# Reading an antibody interface on a DUF4326 domain, edit by edit

One arginine stands out on this target: a long, positively charged side chain on a helix, at the edge of a surface that is otherwise largely apolar. The target is a DUF4326 domain-containing protein from Micrococcales, and the binder is an antibody Fv with a heavy chain (HC) and a light chain (LC). Every structure and outcome here comes from computation on modelled complexes; nothing was measured in the laboratory.

Target sequence: MTSPVRVRLSRRAGFTLPANTVSVAAPTRWANPFRPAARTLEANQAAVEHFTAYLRRNPALVDQAVKELSGRNLACWCALNLPCHADIWLALVKPTASK

Starting design, HC then LC: VH: QVQLVQSGAEVKKPGSSVKVSCKASGGTKYIYMISWVRQAPGQGLEWMGGIIVGVGIENYAQKFQGRVTITADESTSTAYMELSSLRSEDTAVYYCARKPYGAGMESRVYWGRGTLVTVSS VL: DIQMTQSPSTLSASVGDRVTITCRASEGVYDDLAWYQQKPGKAPKLLIYKATNLKSGVPSRFSGSRSGTEFTLTISSLQPDDFATYYCQQEYTRLRTFGGGTKVEIK

Numbering runs sequentially along each chain, not by an antibody scheme. The arginine is target Arg56, and in the starting model HC Glu74 forms a salt bridge with it. HC otherwise covers helical residues such as Glu49, Ile88, Ala91 and Leu92. LC sits over the two chain ends, Met1 to Pro4 and Lys94 to Ser98. Each variant below is compared with the working design, the best one up to that point.

## 1. HC Tyr30 and Tyr101, LC Glu91 and Tyr92

What happens with arginine in place of HC Tyr30 (CDR-H1), HC Tyr101 (CDR-H3) and LC Tyr92 (CDR-L3), and serine in place of LC Glu91 (CDR-L3)?

Result: a large predicted loss, so the working design stays as it was. Before the edits, HC Tyr101 lies against target Ala91 and LC Tyr92 against Pro95, while the other two make only slight contact. The variant has no reliable modelled placement, so its new contacts can't be read. One inference is that charged arginines are a poor match for small, apolar Ala91 and Pro95.

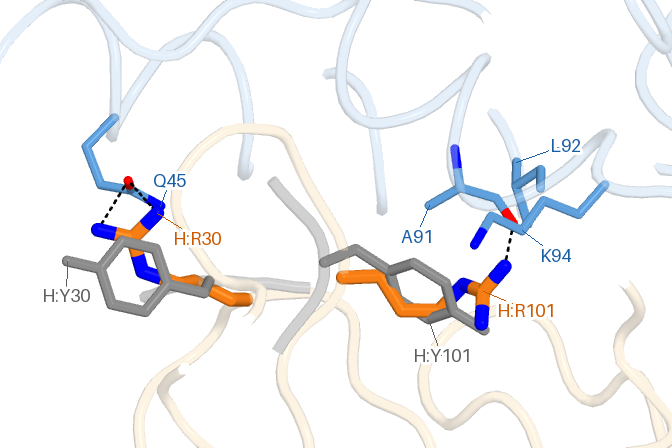
Arginine in place of HC Tyr30 and HC Tyr101, near target Gln45, Ala91, Leu92 and Lys94; the old side chains are gray, the new ones orange and the target blue. Here and below, any dashes link polar atoms that lie close in one sampled model; a bond that most other predictions lack is treated as absent in the text.

## 2. HC Gly54 and Gly56, LC Tyr30 and Leu95

Can HC loop CDR-H2 take leucine in place of Gly54 and tyrosine in place of Gly56, while LC takes serine in place of Tyr30 (CDR-L1) and proline in place of Leu95 (CDR-L3)?

Result: the calculation strongly disfavors this set, and none of it is kept. In the working design both glycines sit close to target Arg56, LC Tyr30 covers Thr2, Ser3 and Pro4, and LC Leu95 rests on Thr96. The model again gives no dependable pose. Bulk at HC54 may crowd the nearby helix, but the four edits can't be separated.

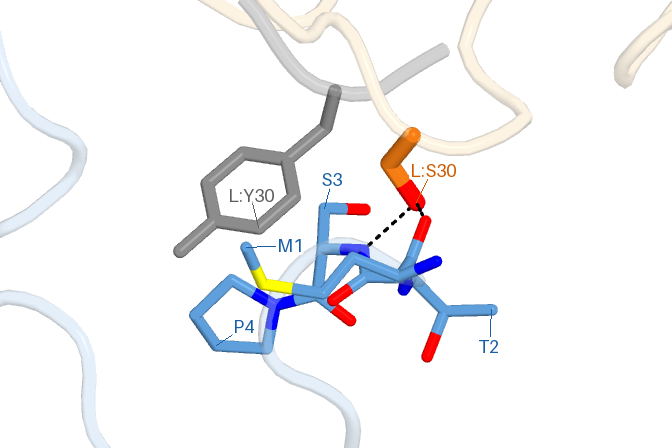
Serine in place of LC Tyr30, near target Met1, Thr2, Ser3 and Pro4.

## 3. HC Gly54, Asn59 and Gly102, LC Tyr30

What if glutamate comes in place of HC Gly54 and serine in place of HC Asn59 (both CDR-H2), leucine in place of HC Gly102 (CDR-H3), and phenylalanine in place of LC Tyr30 (CDR-L1)?

Result: a far poorer predicted binder, and the working design is unchanged. The three HC residues make only glancing contact beforehand, Gly54 with target Thr52 and Arg56, Asn59 with Thr96, and Gly102 with Asp87. Glutamate near Arg56 looks reasonable on charge, and phenylalanine keeps the ring of LC Tyr30. With no trustworthy pose, the contacts don't explain so large a drop.

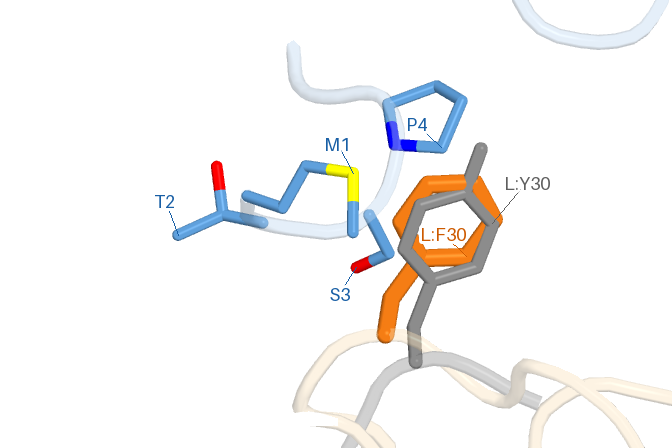
Phenylalanine in place of LC Tyr30, near target Met1, Thr2, Ser3 and Pro4.

## 4. HC Asn59, LC Glu27, Asp31 and Lys50

How does the design respond to tyrosine in place of HC Asn59 (CDR-H2), with isoleucine in place of LC Glu27, threonine in place of LC Asp31 (both CDR-L1) and serine in place of LC Lys50 (CDR-L2)?

Result: another large predicted loss; all four edits are dropped. In the working design LC Asp31 and Lys50 both hydrogen-bond to target Ser3, Asp31 through its backbone, and LC Glu27 lies against Ser98. No confident arrangement emerges for the variant. The shorter, uncharged replacements at LC31 and LC50 probably give up polar contact with Ser3.

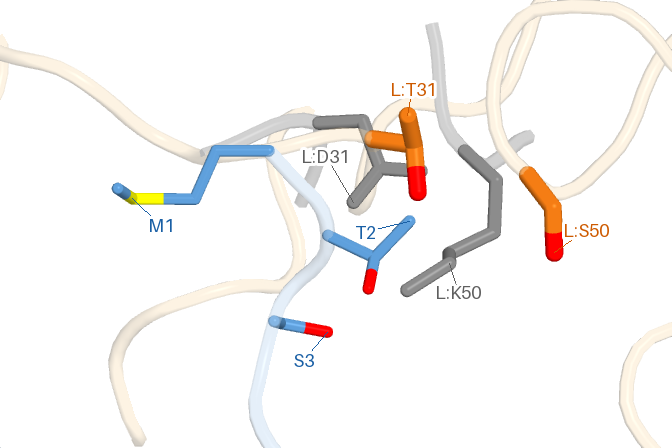
Threonine in place of LC Asp31 and serine in place of LC Lys50, near target Met1, Thr2 and Ser3.

## 5. HC Tyr30 and Tyr101, LC Asp31 and Arg94

Are hydroxyls and charges needed here? This variant has phenylalanine in place of HC Tyr30 (CDR-H1) and HC Tyr101 (CDR-H3), tyrosine in place of LC Asp31 (CDR-L1) and leucine in place of LC Arg94 (CDR-L3).

Result: strongly disfavored by the calculation, so nothing carries forward. LC Arg94 starts with a side-chain hydrogen bond to the backbone of target Lys94, and LC Asp31 with one to the backbone of Ser3. The variant's own contacts can't be trusted. Leucine has no polar group to replace arginine's bond, which may be part of the cost.

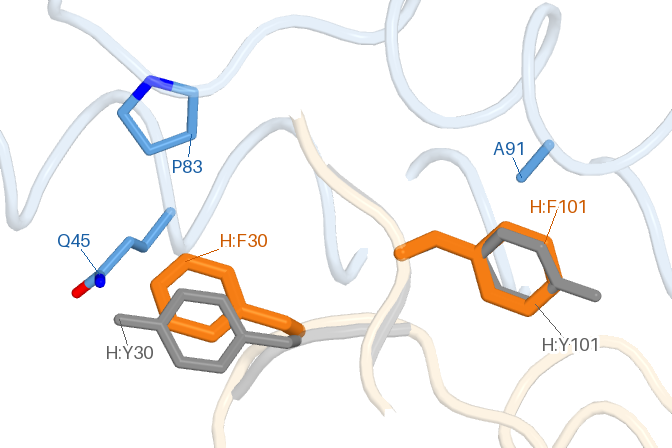
Phenylalanine in place of HC Tyr30 and HC Tyr101, with the variant laid onto the earlier design's pose, near target Gln45, Pro83 and Ala91.

## 6. HC Ile31, LC Glu91 and Arg94

What do valine in place of HC Ile31 (CDR-H1), tyrosine in place of LC Glu91 and lysine in place of LC Arg94 (both CDR-L3) do together?

Result: a large predicted gain, and all three edits enter the working design. LC Lys94 now hydrogen-bonds to the backbone of target Leu92 as well as Lys94, and lies against Leu92 and Thr96. Its own backbone pairs with Pro95 and Thr96. HC Val31 touches Thr52 in addition to Ile88, while LC Tyr91 has no steady contact. Lysine plausibly suits LC94 because it keeps arginine's charge and hydrogen-bonding ability, though the edits came as a set.

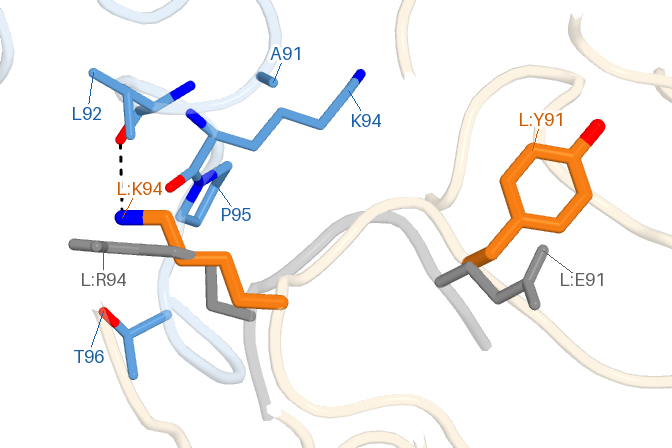
Lysine in place of LC Arg94 and tyrosine in place of LC Glu91, near target Ala91, Leu92, Lys94, Pro95 and Thr96.

## 7. HC Lys29, Gly56 and Glu58, LC Arg96

Can charge be removed with serine in place of HC Lys29 (CDR-H1), alanine in place of HC Glu58 (CDR-H2) and phenylalanine in place of LC Arg96 (CDR-L3), alongside methionine in place of HC Gly56 (CDR-H2)?

Result: a better predicted binder; all four edits are kept. HC Met56 now lies along target Arg56, where glycine had no side chain to offer, and that added surface may help. HC Ser29 loses the contact lysine had with Glu49. HC58 and LC96 have no steady target contact before or after, so their share is unexplained.

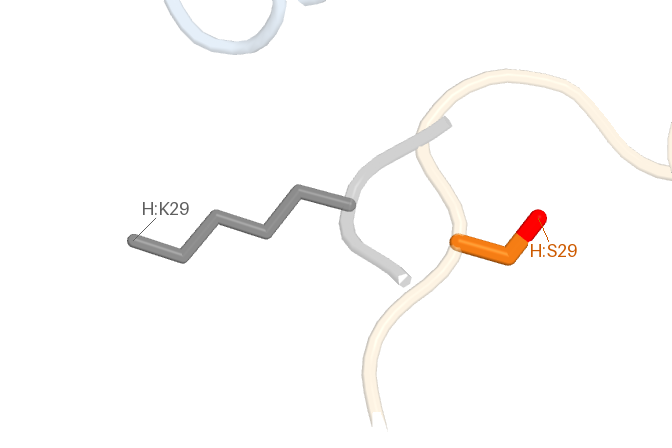
Serine in place of HC Lys29, with the old binder laid onto the new pose; no target residue is close enough to be drawn.

## 8. HC Tyr30, Gly54 and Ile57, LC Tyr30

What follows from glutamate in place of HC Tyr30 (CDR-H1), aspartate in place of HC Gly54 and tyrosine in place of HC Ile57 (both CDR-H2), and asparagine in place of LC Tyr30 (CDR-L1)?

Result: a severe predicted loss, and the working design stands. HC Tyr30 had rested on target Gln45 and Pro83; HC Glu30 merely grazes Glu49, where two negative charges should repel. Elsewhere the contacts largely hold: HC Asp54 keeps its backbone hydrogen bond to Arg56, HC Tyr57 reaches Leu92, and LC Asn30 still covers Met1, Thr2 and Ser3.

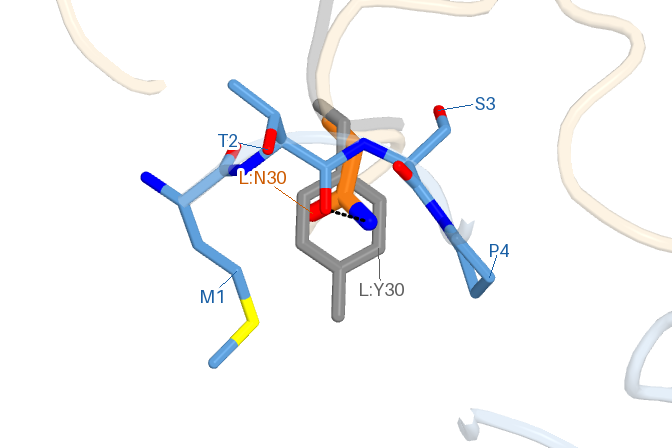
Asparagine in place of LC Tyr30, near target Met1, Thr2, Ser3 and Pro4.

## 9. HC Tyr30, Tyr101, Gly102 and Arg108

Does HC gain or lose from asparagine in place of Tyr30 (CDR-H1) and leucine in place of Tyr101, Gly102 and Arg108 (all CDR-H3)?

Result: the calculation favors this variant, and its four edits join the working design. HC Asn30 hydrogen-bonds to target Glu49 through both backbone and side chain. HC Leu102 fills in against Val48, Pro83 and Asp87, where glycine had only brushed Asp87. HC Leu101 touches Ala91 more lightly than tyrosine did, and HC Leu108 makes no steady contact. A neutral polar group facing Glu49 and an apolar one near Val48 and Pro83 are the likely assets.

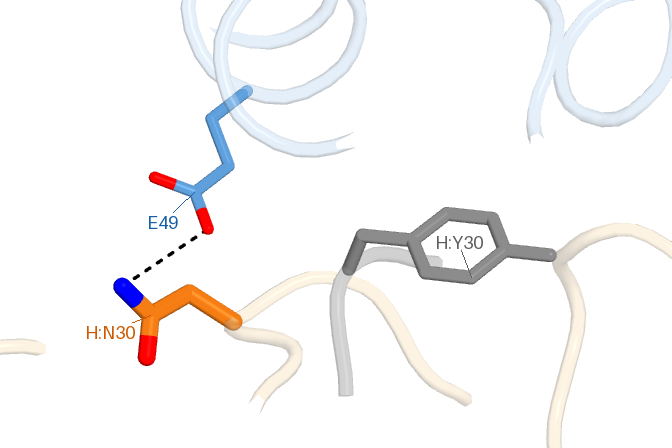
Asparagine in place of HC Tyr30, with the old binder laid onto the new pose, near target Glu49.

## 10. HC Thr28 and Asn30, LC Glu27 and Tyr92

How much do asparagine in place of HC Thr28, serine in place of HC Asn30 (both CDR-H1), isoleucine in place of LC Glu27 (CDR-L1) and tryptophan in place of LC Tyr92 (CDR-L3) matter?

Result: essentially no predicted change, so the edits are not adopted. HC Ser30 keeps a hydrogen bond to target Glu49 but loses the backbone one. LC Ile27 gives up its bond to Ser98. LC Trp92, a larger aromatic, spreads over Ser3, Pro4, Lys94 and Pro95. These gains and losses may simply offset each other.

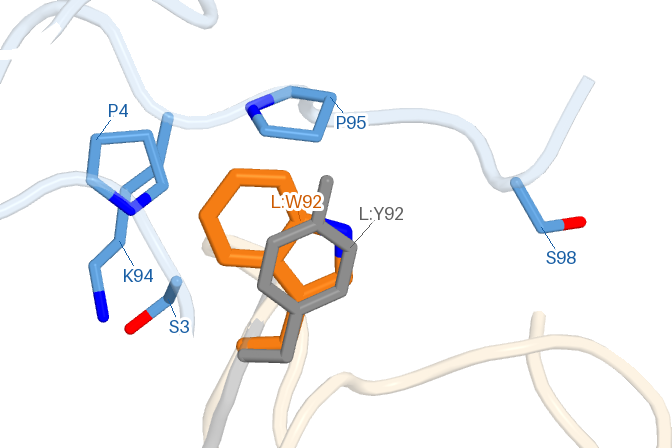
Tryptophan in place of LC Tyr92, near target Ser3, Pro4, Lys94, Pro95 and Ser98.

## 11. HC Ala103 and Met105, LC Lys55

Is there anything to find in serine in place of HC Ala103, valine in place of HC Met105 (both CDR-H3) and glutamine in place of LC Lys55 (CDR-L2)?

Result: the variant comes out level with the working design, which is retained. HC Ser103 exchanges alanine's packing on target Asn81 and Leu82 for a side-chain hydrogen bond to the backbone of Leu82. The backbone bond from HC103 to Asp87 survives. HC105 and LC55 have no steady contact either way, which fits a flat outcome.

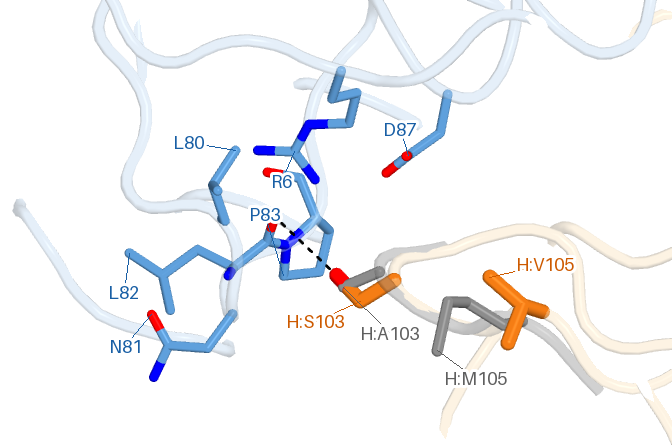
Serine in place of HC Ala103 and valine in place of HC Met105, near target Arg6, Leu80, Asn81, Leu82, Pro83 and Asp87.

## 12. LC Tyr30, Tyr91, Tyr92 and Lys94

What if LC becomes less polar, with alanine in place of Tyr30 (CDR-L1), and phenylalanine in place of Tyr91, leucine in place of Tyr92 and phenylalanine in place of Lys94 (all CDR-L3)?

Result: a much poorer predicted binder; the edits are discarded. LC Lys94 had bonded to the backbone of target Leu92 and paired with Pro95, whereas LC Phe94 only skims Ala91. LC Leu92 loses Pro95, and LC Phe91 loses a backbone hydrogen bond to Lys94. Phenylalanine can't supply lysine's charge or polar bond, a probable contributor.

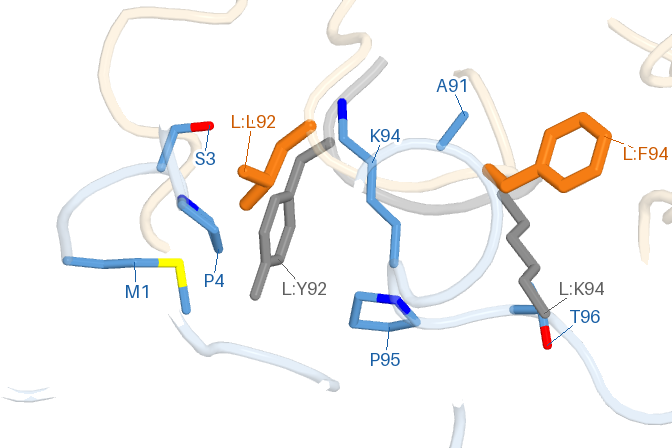
Phenylalanine in place of LC Lys94 and leucine in place of LC Tyr92, near target Met1, Ser3, Pro4, Ala91, Lys94, Pro95 and Thr96.

## 13. HC Val55 and Leu102, LC Tyr30

Will the interface accept isoleucine in place of HC Val55 (CDR-H2), asparagine in place of HC Leu102 (CDR-H3) and aspartate in place of LC Tyr30 (CDR-L1)?

Result: a large predicted loss, leaving the working design in place. HC Ile55 still covers target Thr52 and Leu92, and LC Asp30 still meets Met1, Thr2 and Ser3. The clearest change is at HC102, where asparagine drops the contacts with Val48 and Pro83. A polar side chain probably suits that apolar spot less well than leucine.

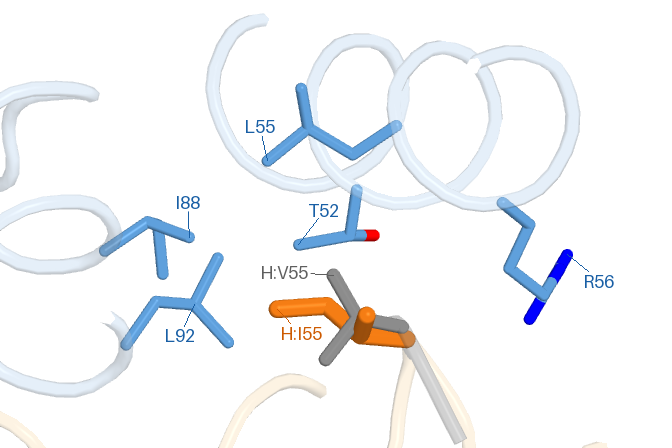
Isoleucine in place of HC Val55, near target Thr52, Leu55, Arg56, Ile88 and Leu92.

## 14. HC Ser29, Val31 and Leu101

What do threonine in place of HC Ser29, leucine in place of HC Val31 (both CDR-H1) and arginine in place of HC Leu101 (CDR-H3) change?

Result: a predicted loss, plain but not among the largest, and no edit is kept. HC Leu31 shifts from target Glu49 and Thr52 to Val48 and Ile88. HC Asn30, itself unedited, loses its backbone bond to Glu49 and its packing there. HC Arg101 finds no steady partner, even with Asp87 nearby. The weakened Glu49 contact may account for some of the loss.

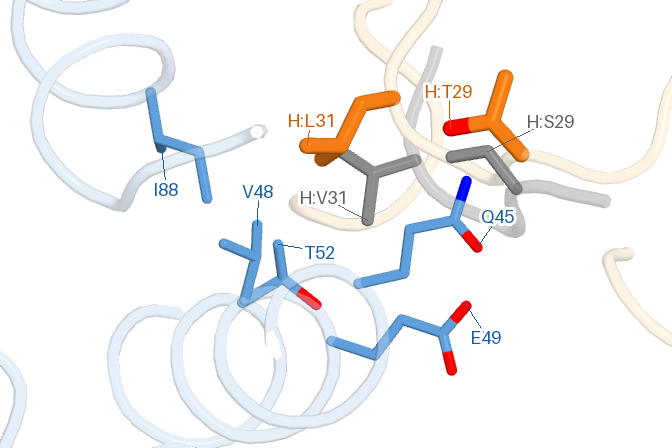
Leucine in place of HC Val31 and threonine in place of HC Ser29, near target Gln45, Val48, Glu49, Thr52 and Ile88.

## 15. HC Ile52, LC Tyr30 and Leu95

Can leucine in place of HC Ile52 (CDR-H2), serine in place of LC Tyr30 (CDR-L1) and arginine in place of LC Leu95 (CDR-L3) hold the interface?

Result: no real difference is predicted, and the working design remains. HC Leu52 keeps target Leu92 but leaves Ala91. LC Ser30 still covers Met1, Thr2 and Ser3 and adds hydrogen bonds to Ser3 and the backbone of Met1. LC Arg95 stays on Thr96 and reaches Ala97. Serine's small polar group may offset the lost ring.

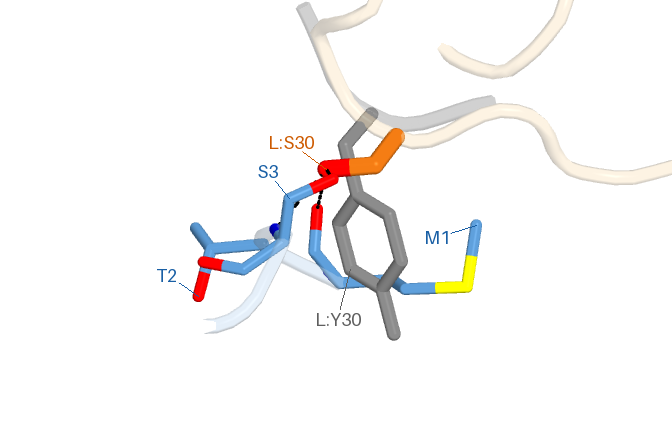
Serine in place of LC Tyr30, near target Met1, Thr2 and Ser3.

## The best design

The best prediction is variant 9, which carries the edits of variants 6, 7 and 9 and shows a large predicted gain over the start.

Final design, HC then LC: VH: QVQLVQSGAEVKKPGSSVKVSCKASGGTSNVYMISWVRQAPGQGLEWMGGIIVGVMIANYAQKFQGRVTITADESTSTAYMELSSLRSEDTAVYYCARKPLLAGMESLVYWGRGTLVTVSS VL: DIQMTQSPSTLSASVGDRVTITCRASEGVYDDLAWYQQKPGKAPKLLIYKATNLKSGVPSRFSGSRSGTEFTLTISSLQPDDFATYYCQQYYTKLFTFGGGTKVEIK

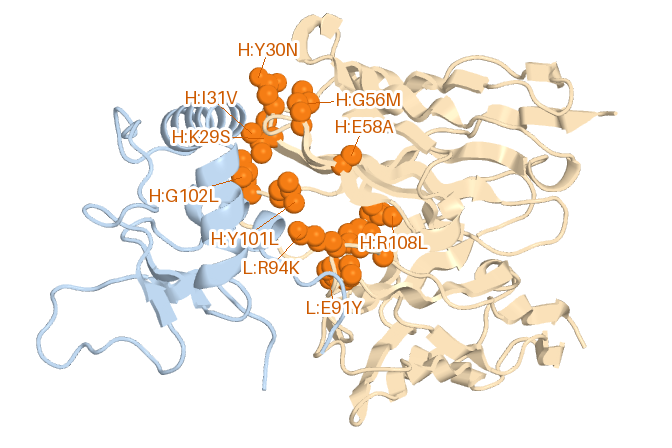
The whole final complex, with the target pale blue, the binder pale orange, and the side chains that differ from the start shown as orange spheres.

## What this target wants from a binder

The predictions favor an HC that meets target Glu49 with a small, neutral polar residue at HC30. Asparagine is in the best design and serine holds level, while glutamate and arginine appear only in losing sets. They also favor leucine at HC102 against Val48 and Pro83, though it once failed in other company. Apolar side chains at HC52 and HC55 cover Leu92. Around Arg56, HC Glu74 supplies the opposite charge and HC Met56 adds surface; HC54 is best left as glycine, since every replacement came in a heavily losing set. Arginine at HC101 also lost both times.

On LC, position 94 wants lysine, which reaches the backbone near the target's C-terminal end; leucine and phenylalanine there belong to losing sets. LC92 favors an aromatic, tyrosine or tryptophan, over arginine or leucine. LC Asp31 is safer kept. LC30 is less settled, because serine there lost heavily in one set and held level in another.

Most edits came in groups, so these are leanings rather than isolated effects, and whether any of these designs binds remains unknown.